A proline on a β-strand, flanked by an arginine and a phenylalanine, lay in the site addressed by this nanobody (VHH), with loops and helices supplying the rest of the surface. The target was a pyridoxamine 5'-phosphate oxidase family protein from Syntrophomonadaceae, or possibly one domain of it.

Target sequence: MDEILKILRDNGVFFVATTDGNAGRVRPFGFAEIYDGRLFFFTGKDKEVYQQLIARPDCEICSCSPTGQWLRVRGRAVFDESREIKKKIFASMPNLLNLYKQGEDDPRGAAFYLENPEAVLMDMQGNFRKFDI

Starting nanobody: QVQLQESGGGLVQAGGSLRLSCAKSGRTFIVYGMGWFRQAPGKEREFVAAIWVRSGITNYADSVKGRFTILRDKGMNTAYLQMNSLEPEDTAVYYCAAYTVDLQNERLSEFWGQGTQVTVSS

Computed backbone of the complex, before any changes:
Amino acid sequence: MDEILKILRDNGVFFVATTDGNAGRVRPFGFAEIYDGRLFFFTGKDKEVYQQLIARPDCEICSCSPTGQWLRVRGRAVFDESREIKKKIFASMPNLLNLYKQGEDDPRGAAFYLENPEAVLMDMQGNFRKFDI
Amino acid sequence: QVQLQESGGGLVQAGGSLRLSCAKSGRTFIVYGMGWFRQAPGKEREFVAAIWVRSGITNYADSVKGRFTILRDKGMNTAYLQMNSLEPEDTAVYYCAAYTVDLQNERLSEFWGQGTQVTVSS
Repeated sequence: MDEILKILRDNGVFFVATTDGNAGRVRPFGFAEIYDGRLFFFTGKDKEVYQQLIARPDCEICSCSPTGQWLRVRGRAVFDESREIKKKIFASMPNLLNLYKQGEDDPRGAAFYLENPEAVLMDMQGNFRKFDI
Repeated sequence: QVQLQESGGGLVQAGGSLRLSCAKSGRTFIVYGMGWFRQAPGKEREFVAAIWVRSGITNYADSVKGRFTILRDKGMNTAYLQMNSLEPEDTAVYYCAAYTVDLQNERLSEFWGQGTQVTVSS
């Protein structure tokens, strides 16, 4: 799990793919952190990605390194309404207060982790590594 | 909004060195990369150097490889361009860019500085 977080942080941006009815949707994310052994992400209840994950929690994350490797992480999104998790997130990334001005008390904040995560790292030479998580 | 301010430009003799700085301020998005571009009079703006701010991985235009080095501070607030072995052809306005994740609009965004003049005399 820590190695996956390091890859996501080092790449700085990653893309989250979701389902919207019969269509695929994707958008960039930039926040990930480990809390209580789970890889957490953050979005807002006012965002389309939130509604899409509520309707169908299966999703996949992709991040590409400058050196031509890419990480894919798939799982099921589980939203955690815990005030304590949100408090940790805002402590880790205070920049979120620019968007969610009430911090952990902002009703729009939506923290989630991936249940049953599967992660693989691939490169252009056909090498492939599945993470044990 | 991210605001970028370049500094460190000026007049330098051929063969000399100069260090440009780009300070990031203002409302912050997640910055994943920073870069430098330049534009000489009568020419199109061209890429010079870029850095992935967390990994430190860099990329350079062929015309500056071995002479220029892009660096970042550990706080990710400032990027630098160390320019060595300067040539008259390096004369240009140098622009800093920041590449960001806009969490509010779920998109990538870029921000530019106003530019700083570098003049290399023969």

All structures and binding changes described here were computed from modelled interfaces, and none was measured. Numbering runs sequentially along each chain, without an antibody scheme. Each trial was made on the best design so far, called the incumbent.

## Trial 1: S55A

Binder S55, in CDR2, rested against target D10. The predicted affinity conferred by S55A roughly equalled that of the incumbent, so the starting design stayed. Alanine kept the D10 contact, suggesting that the serine hydroxyl added little.

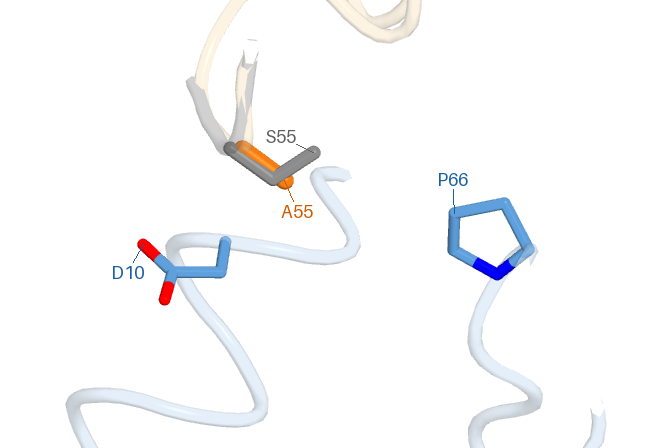
S55A beside target D10 and P66, with the old side chain in gray, the new one in orange and target residues in blue. These views use one predicted model apiece and draw its polar contacts as dashes; a bond that most other predictions lack is treated as absent in the text.

## Trial 2: T28A/Y32R

In CDR1, binder T28 only grazed target N95 and N98, while Y32 lay against the target loop at G12 and V13. With T28A/Y32R, the binder was predicted to bind far worse, and the pair was dropped. The variant could not be placed reliably on the target. Trading an aromatic ring for a charge against a small, nonpolar patch was the likelier cause, though the substitutions were not tested separately.

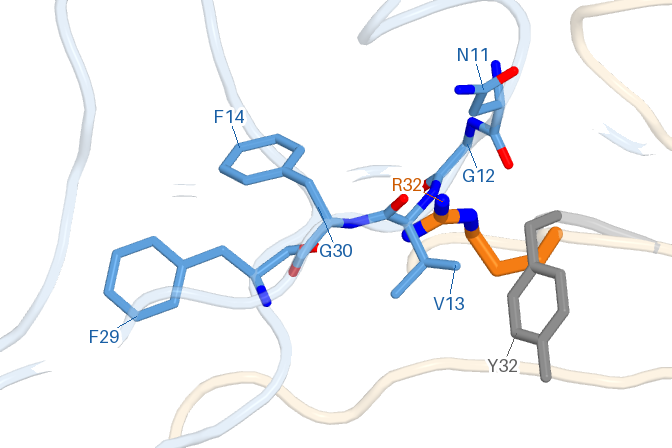
Y32R laid onto the earlier design's pose, near target G12, V13, F29 and G30.

## Trial 3: R54N/I57F

In CDR2, binder R54 touched target R9 and D10, bringing its positive charge close to that of R9. Binder I57 leaned on target P66. For the R54N/I57F variant, expected binding was stronger than the incumbent's, and both substitutions were carried forward.

N54 formed a hydrogen bond to the backbone of R9, and F57 covered T67 as well as P66. Relief of charge repulsion and a broad ring against the proline loop were both plausible gains, but their shares could not be separated.

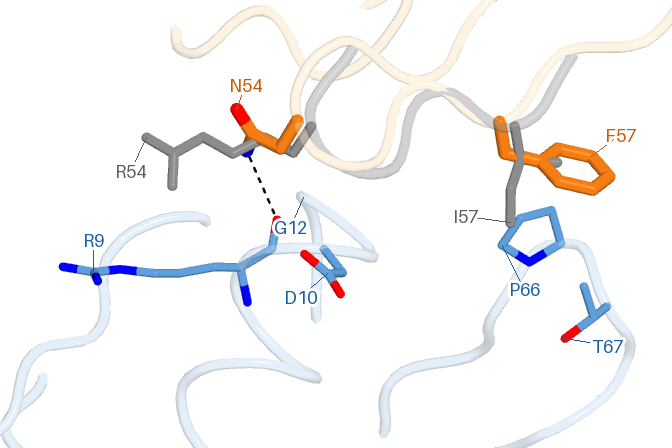
R54N/I57F with target R9, D10, P66 and T67.

## Trial 4: V101I

Binder V101, in CDR3, sat against target V13, P28 and F29. Predicted binding improved after V101I, which joined the incumbent. Isoleucine touched V13 and P28 but no longer F29. Its extra carbon may have filled this hydrophobic spot more snugly, although the contacts alone did not show a gain.

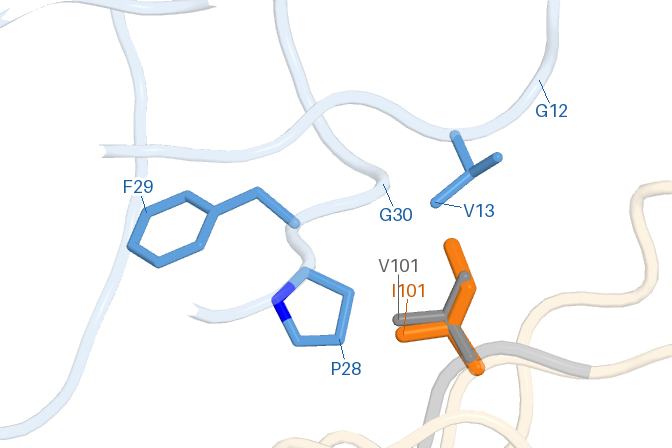
V101I among target V13, P28 and F29.

## Trial 5: G33R

Binder G33, in CDR1, had no persistent contact with the target. The modelled affinity conferred by G33R exceeded that of the incumbent, and the substitution was kept. The arginine made no lasting target contact either, so the interface did not explain the result. An effect on the binder's own loop conformation was one possibility.

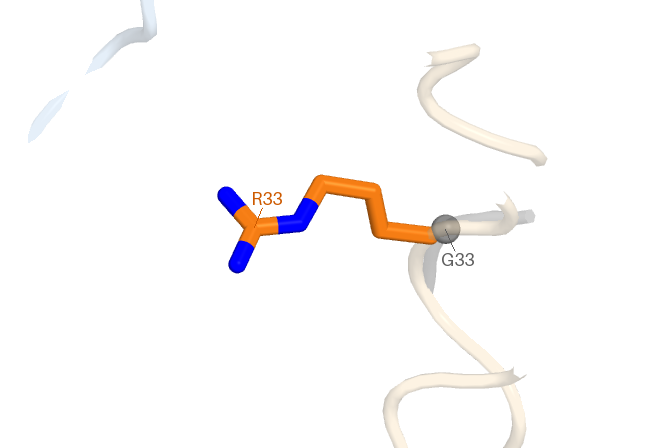
G33R, with no target residue close enough to be drawn.

## Trial 6: Y32P/S55Y

Binder Y32 lay against target G12 and V13, and binder S55 against target D10. Once Y32P/S55Y was made, the binder was expected to bind far worse, and the incumbent stood. No dependable pose emerged. Proline removed the ring and could have distorted CDR1, while tyrosine might have crowded D10. Both variants lacking Y32 had fared badly, which hinted that it mattered, but each carried a second substitution.

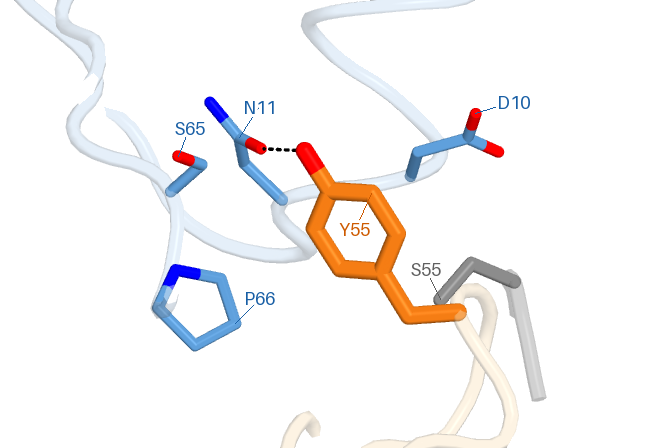
S55Y near target D10, N11, S65 and P66.

## Trial 7: R27M/F57G

Binder R27, in CDR1, lay against target N98 and hydrogen-bonded to it through its own backbone. Binder F57 covered target P66 and T67. For R27M/F57G, predicted binding was weaker than the incumbent's, and neither substitution was retained.

M27 preserved the backbone bond but lost the packing against N98, and G57 lost steady contact with the target. Uncovering the proline loop probably cost something, though position 27 may have contributed too.

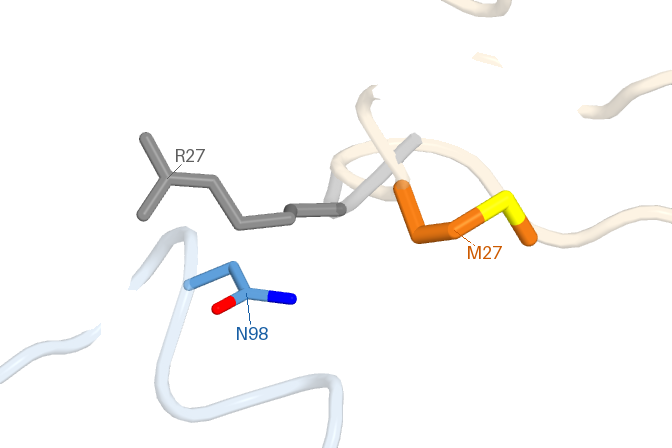
R27M beside target N98.

## Trial 8: Q104E

Binder Q104, in CDR3, touched target L99. Computed binding remained comparable after Q104E, leaving the incumbent unchanged. The similarly sized glutamate still touched L99 and formed no salt bridge with nearby target K47. The contact seemed to depend little on whether the side chain ended in an amide or an acid.

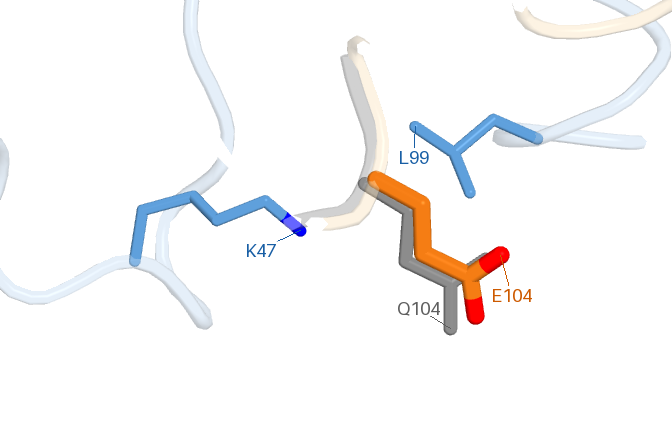
Q104E with target K47 and L99.

## Trial 9: N54Q/E106A

Binder N54 touched target R9 and hydrogen-bonded to its backbone. Binder E106, in CDR3, lay against target R27 and K47. The predicted affinity conferred by N54Q/E106A trailed the incumbent's by a wide margin, and the pair was discarded.

The modelled pose was too uncertain to read contacts from. Glutamine may have been too long for the backbone bond, and alanine removed an acid from between two basic residues. Either or both could have been responsible.

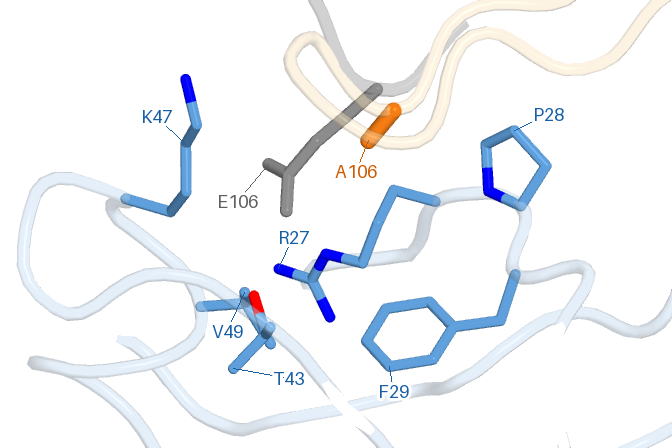
E106A near target R27, P28 and K47.

## Trial 10: I30L

Binder I30, in CDR1, nestled against target G30 and M93. With I30L, the binder was predicted to bind about equally well, so isoleucine stayed. Leucine reached the same residues, suggesting that this patch accepted an aliphatic side chain of that size with either branching.

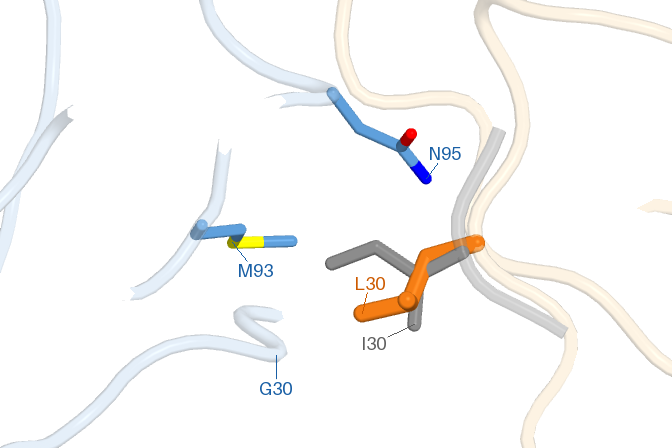
I30L with target G30, M93 and N95.

## Trial 11: N54R/F57D

Binder N54 held its hydrogen bond to the backbone of target R9, and binder F57 lay over target P66 and T67. For N54R/F57D, expected binding was far weaker than the incumbent's, and the variant was set aside.

The restored arginine lost the hydrogen bond and again put like charges together at R9, while D57 only brushed P66. This mirrored trial 3 and fitted a preference for a neutral residue at 54 and a hydrophobic one at 57, again without isolating either.

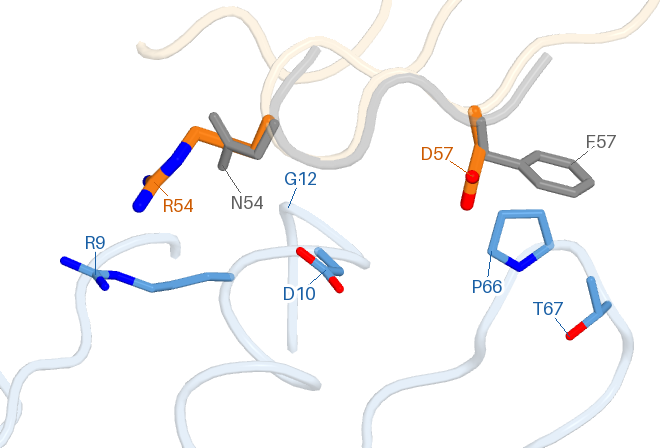
N54R/F57D with target R9, D10, P66 and T67.

## Trial 12: W52T/L108E

Binder W52, in CDR2, rested on target P66, and binder L108, in CDR3, on target F15 and P28. Predicted binding deteriorated sharply after W52T/L108E, and the incumbent was retained.

T52 touched target D10 instead and hydrogen-bonded to its backbone, while E108 remained against F15 and P28. Binder R33, S55 and Q104 gained hydrogen bonds with target N11, D10 and K47, respectively. However, binder I30 left target G30, F57 left P66, and N54 lost its bond to R9. The new polar contacts apparently could not offset stripping the rings from P66 and putting a charge on a nonpolar patch.

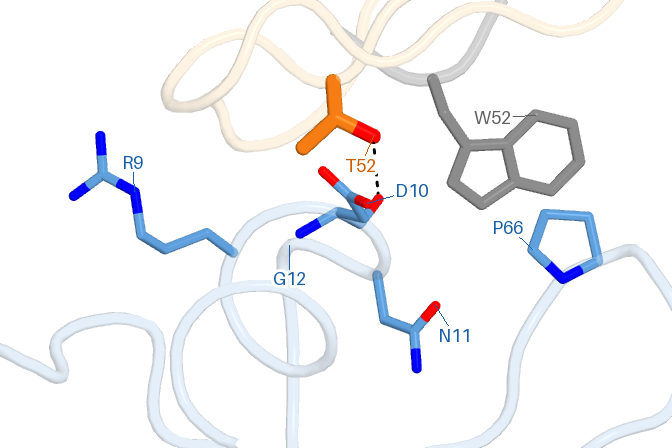
W52T near target D10, N11 and P66.

## Trial 13: L103S

Binder L103, in CDR3, lay against L99 on a target helix. The modelled affinity conferred by L103S fell far below the incumbent's, so leucine was kept.

Serine lost L99 and merely skimmed target K47. Binder I101 gained contact with target F29, and binder E106 formed a salt bridge with target R27 but also approached the like-charged target E48. As a lone substitution, L103S gave the clearest sign of an important hydrophobic contact, one whose loss seemed to shift CDR3.

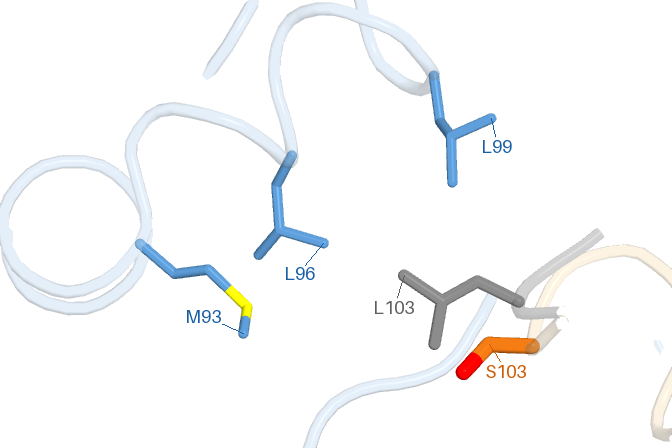
L103S with target M93, L96 and L99.

## Trial 14: S55K

Binder S55 still sat against target D10. With S55K, the binder was predicted to bind worse, and serine remained. Lysine touched D10 without forming a salt bridge and brought its charge close to target K6, while binder F57 lost target T67. Given that alanine was tolerated, repulsion or added bulk was the likely problem.

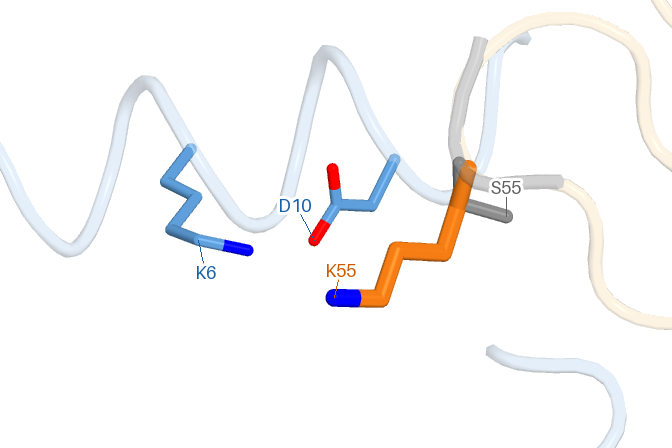
S55K with target K6 and D10.

## Trial 15: F29E

Binder F29, in CDR1, hydrogen-bonded through its backbone to target N95. For F29E, expected binding was weaker than the incumbent's, and the substitution was not adopted.

E29 had no stable target contact, although binder Q104 gained a backbone hydrogen bond to target K47. Since glutamate has the same backbone groups, the phenylalanine ring may have helped hold CDR1 in position for the N95 bond.

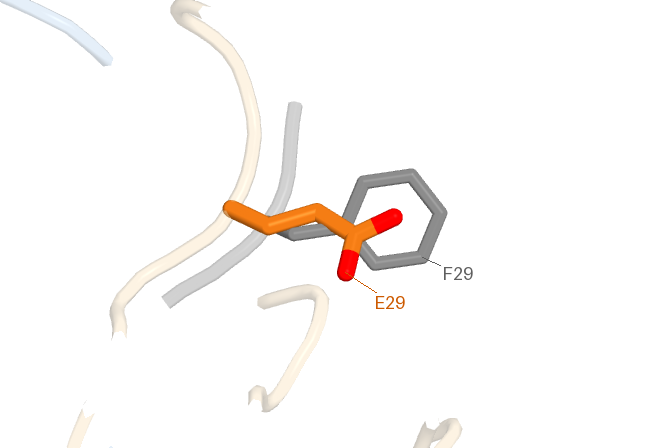
F29E, with no target residue near enough to be drawn.

## What the predictions favored

The best design carried G33R/R54N/I57F/V101I. It was predicted to bind far better than the starting nanobody, with a confidently modelled interface.

Final nanobody: QVQLQESGGGLVQAGGSLRLSCAKSGRTFIVYRMGWFRQAPGKEREFVAAIWVNSGFTNYADSVKGRFTILRDKGMNTAYLQMNSLEPEDTAVYYCAAYTIDLQNERLSEFWGQGTQVTVSS

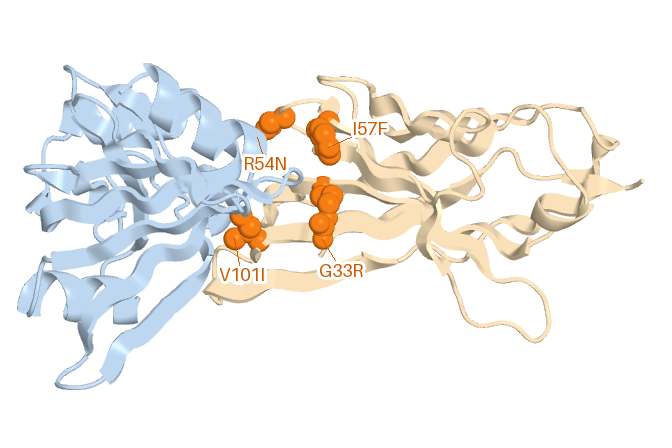
The final complex, with the target in pale blue, the binder in pale orange and the side chains that differ from the start as orange spheres.

The predictions favored hydrophobic CDR3 side chains, most clearly leucine at 103 against target L99 and isoleucine over valine at 101 against target V13 and P28. Paired substitutions gave less direct support to binder L108 on target F15 and P28, Y32 on G12 and V13, and W52 and F57 at the P66 loop.

At the polar parts of the site, the predictions leaned toward asparagine at binder 54 for the backbone of target R9, a small neutral residue at 55, and glutamate at 106 beside target R27 and K47. In CDR1 they favored phenylalanine at 29 and, for unexplained reasons, arginine at 33. Position 30 accepted isoleucine or leucine, and position 104 glutamine or glutamate.

The changes to avoid, on these predictions, were positive charge near target K6 and R9, and small or charged replacements for the side chains covering the nonpolar patches, even when new hydrogen bonds or a salt bridge appeared elsewhere.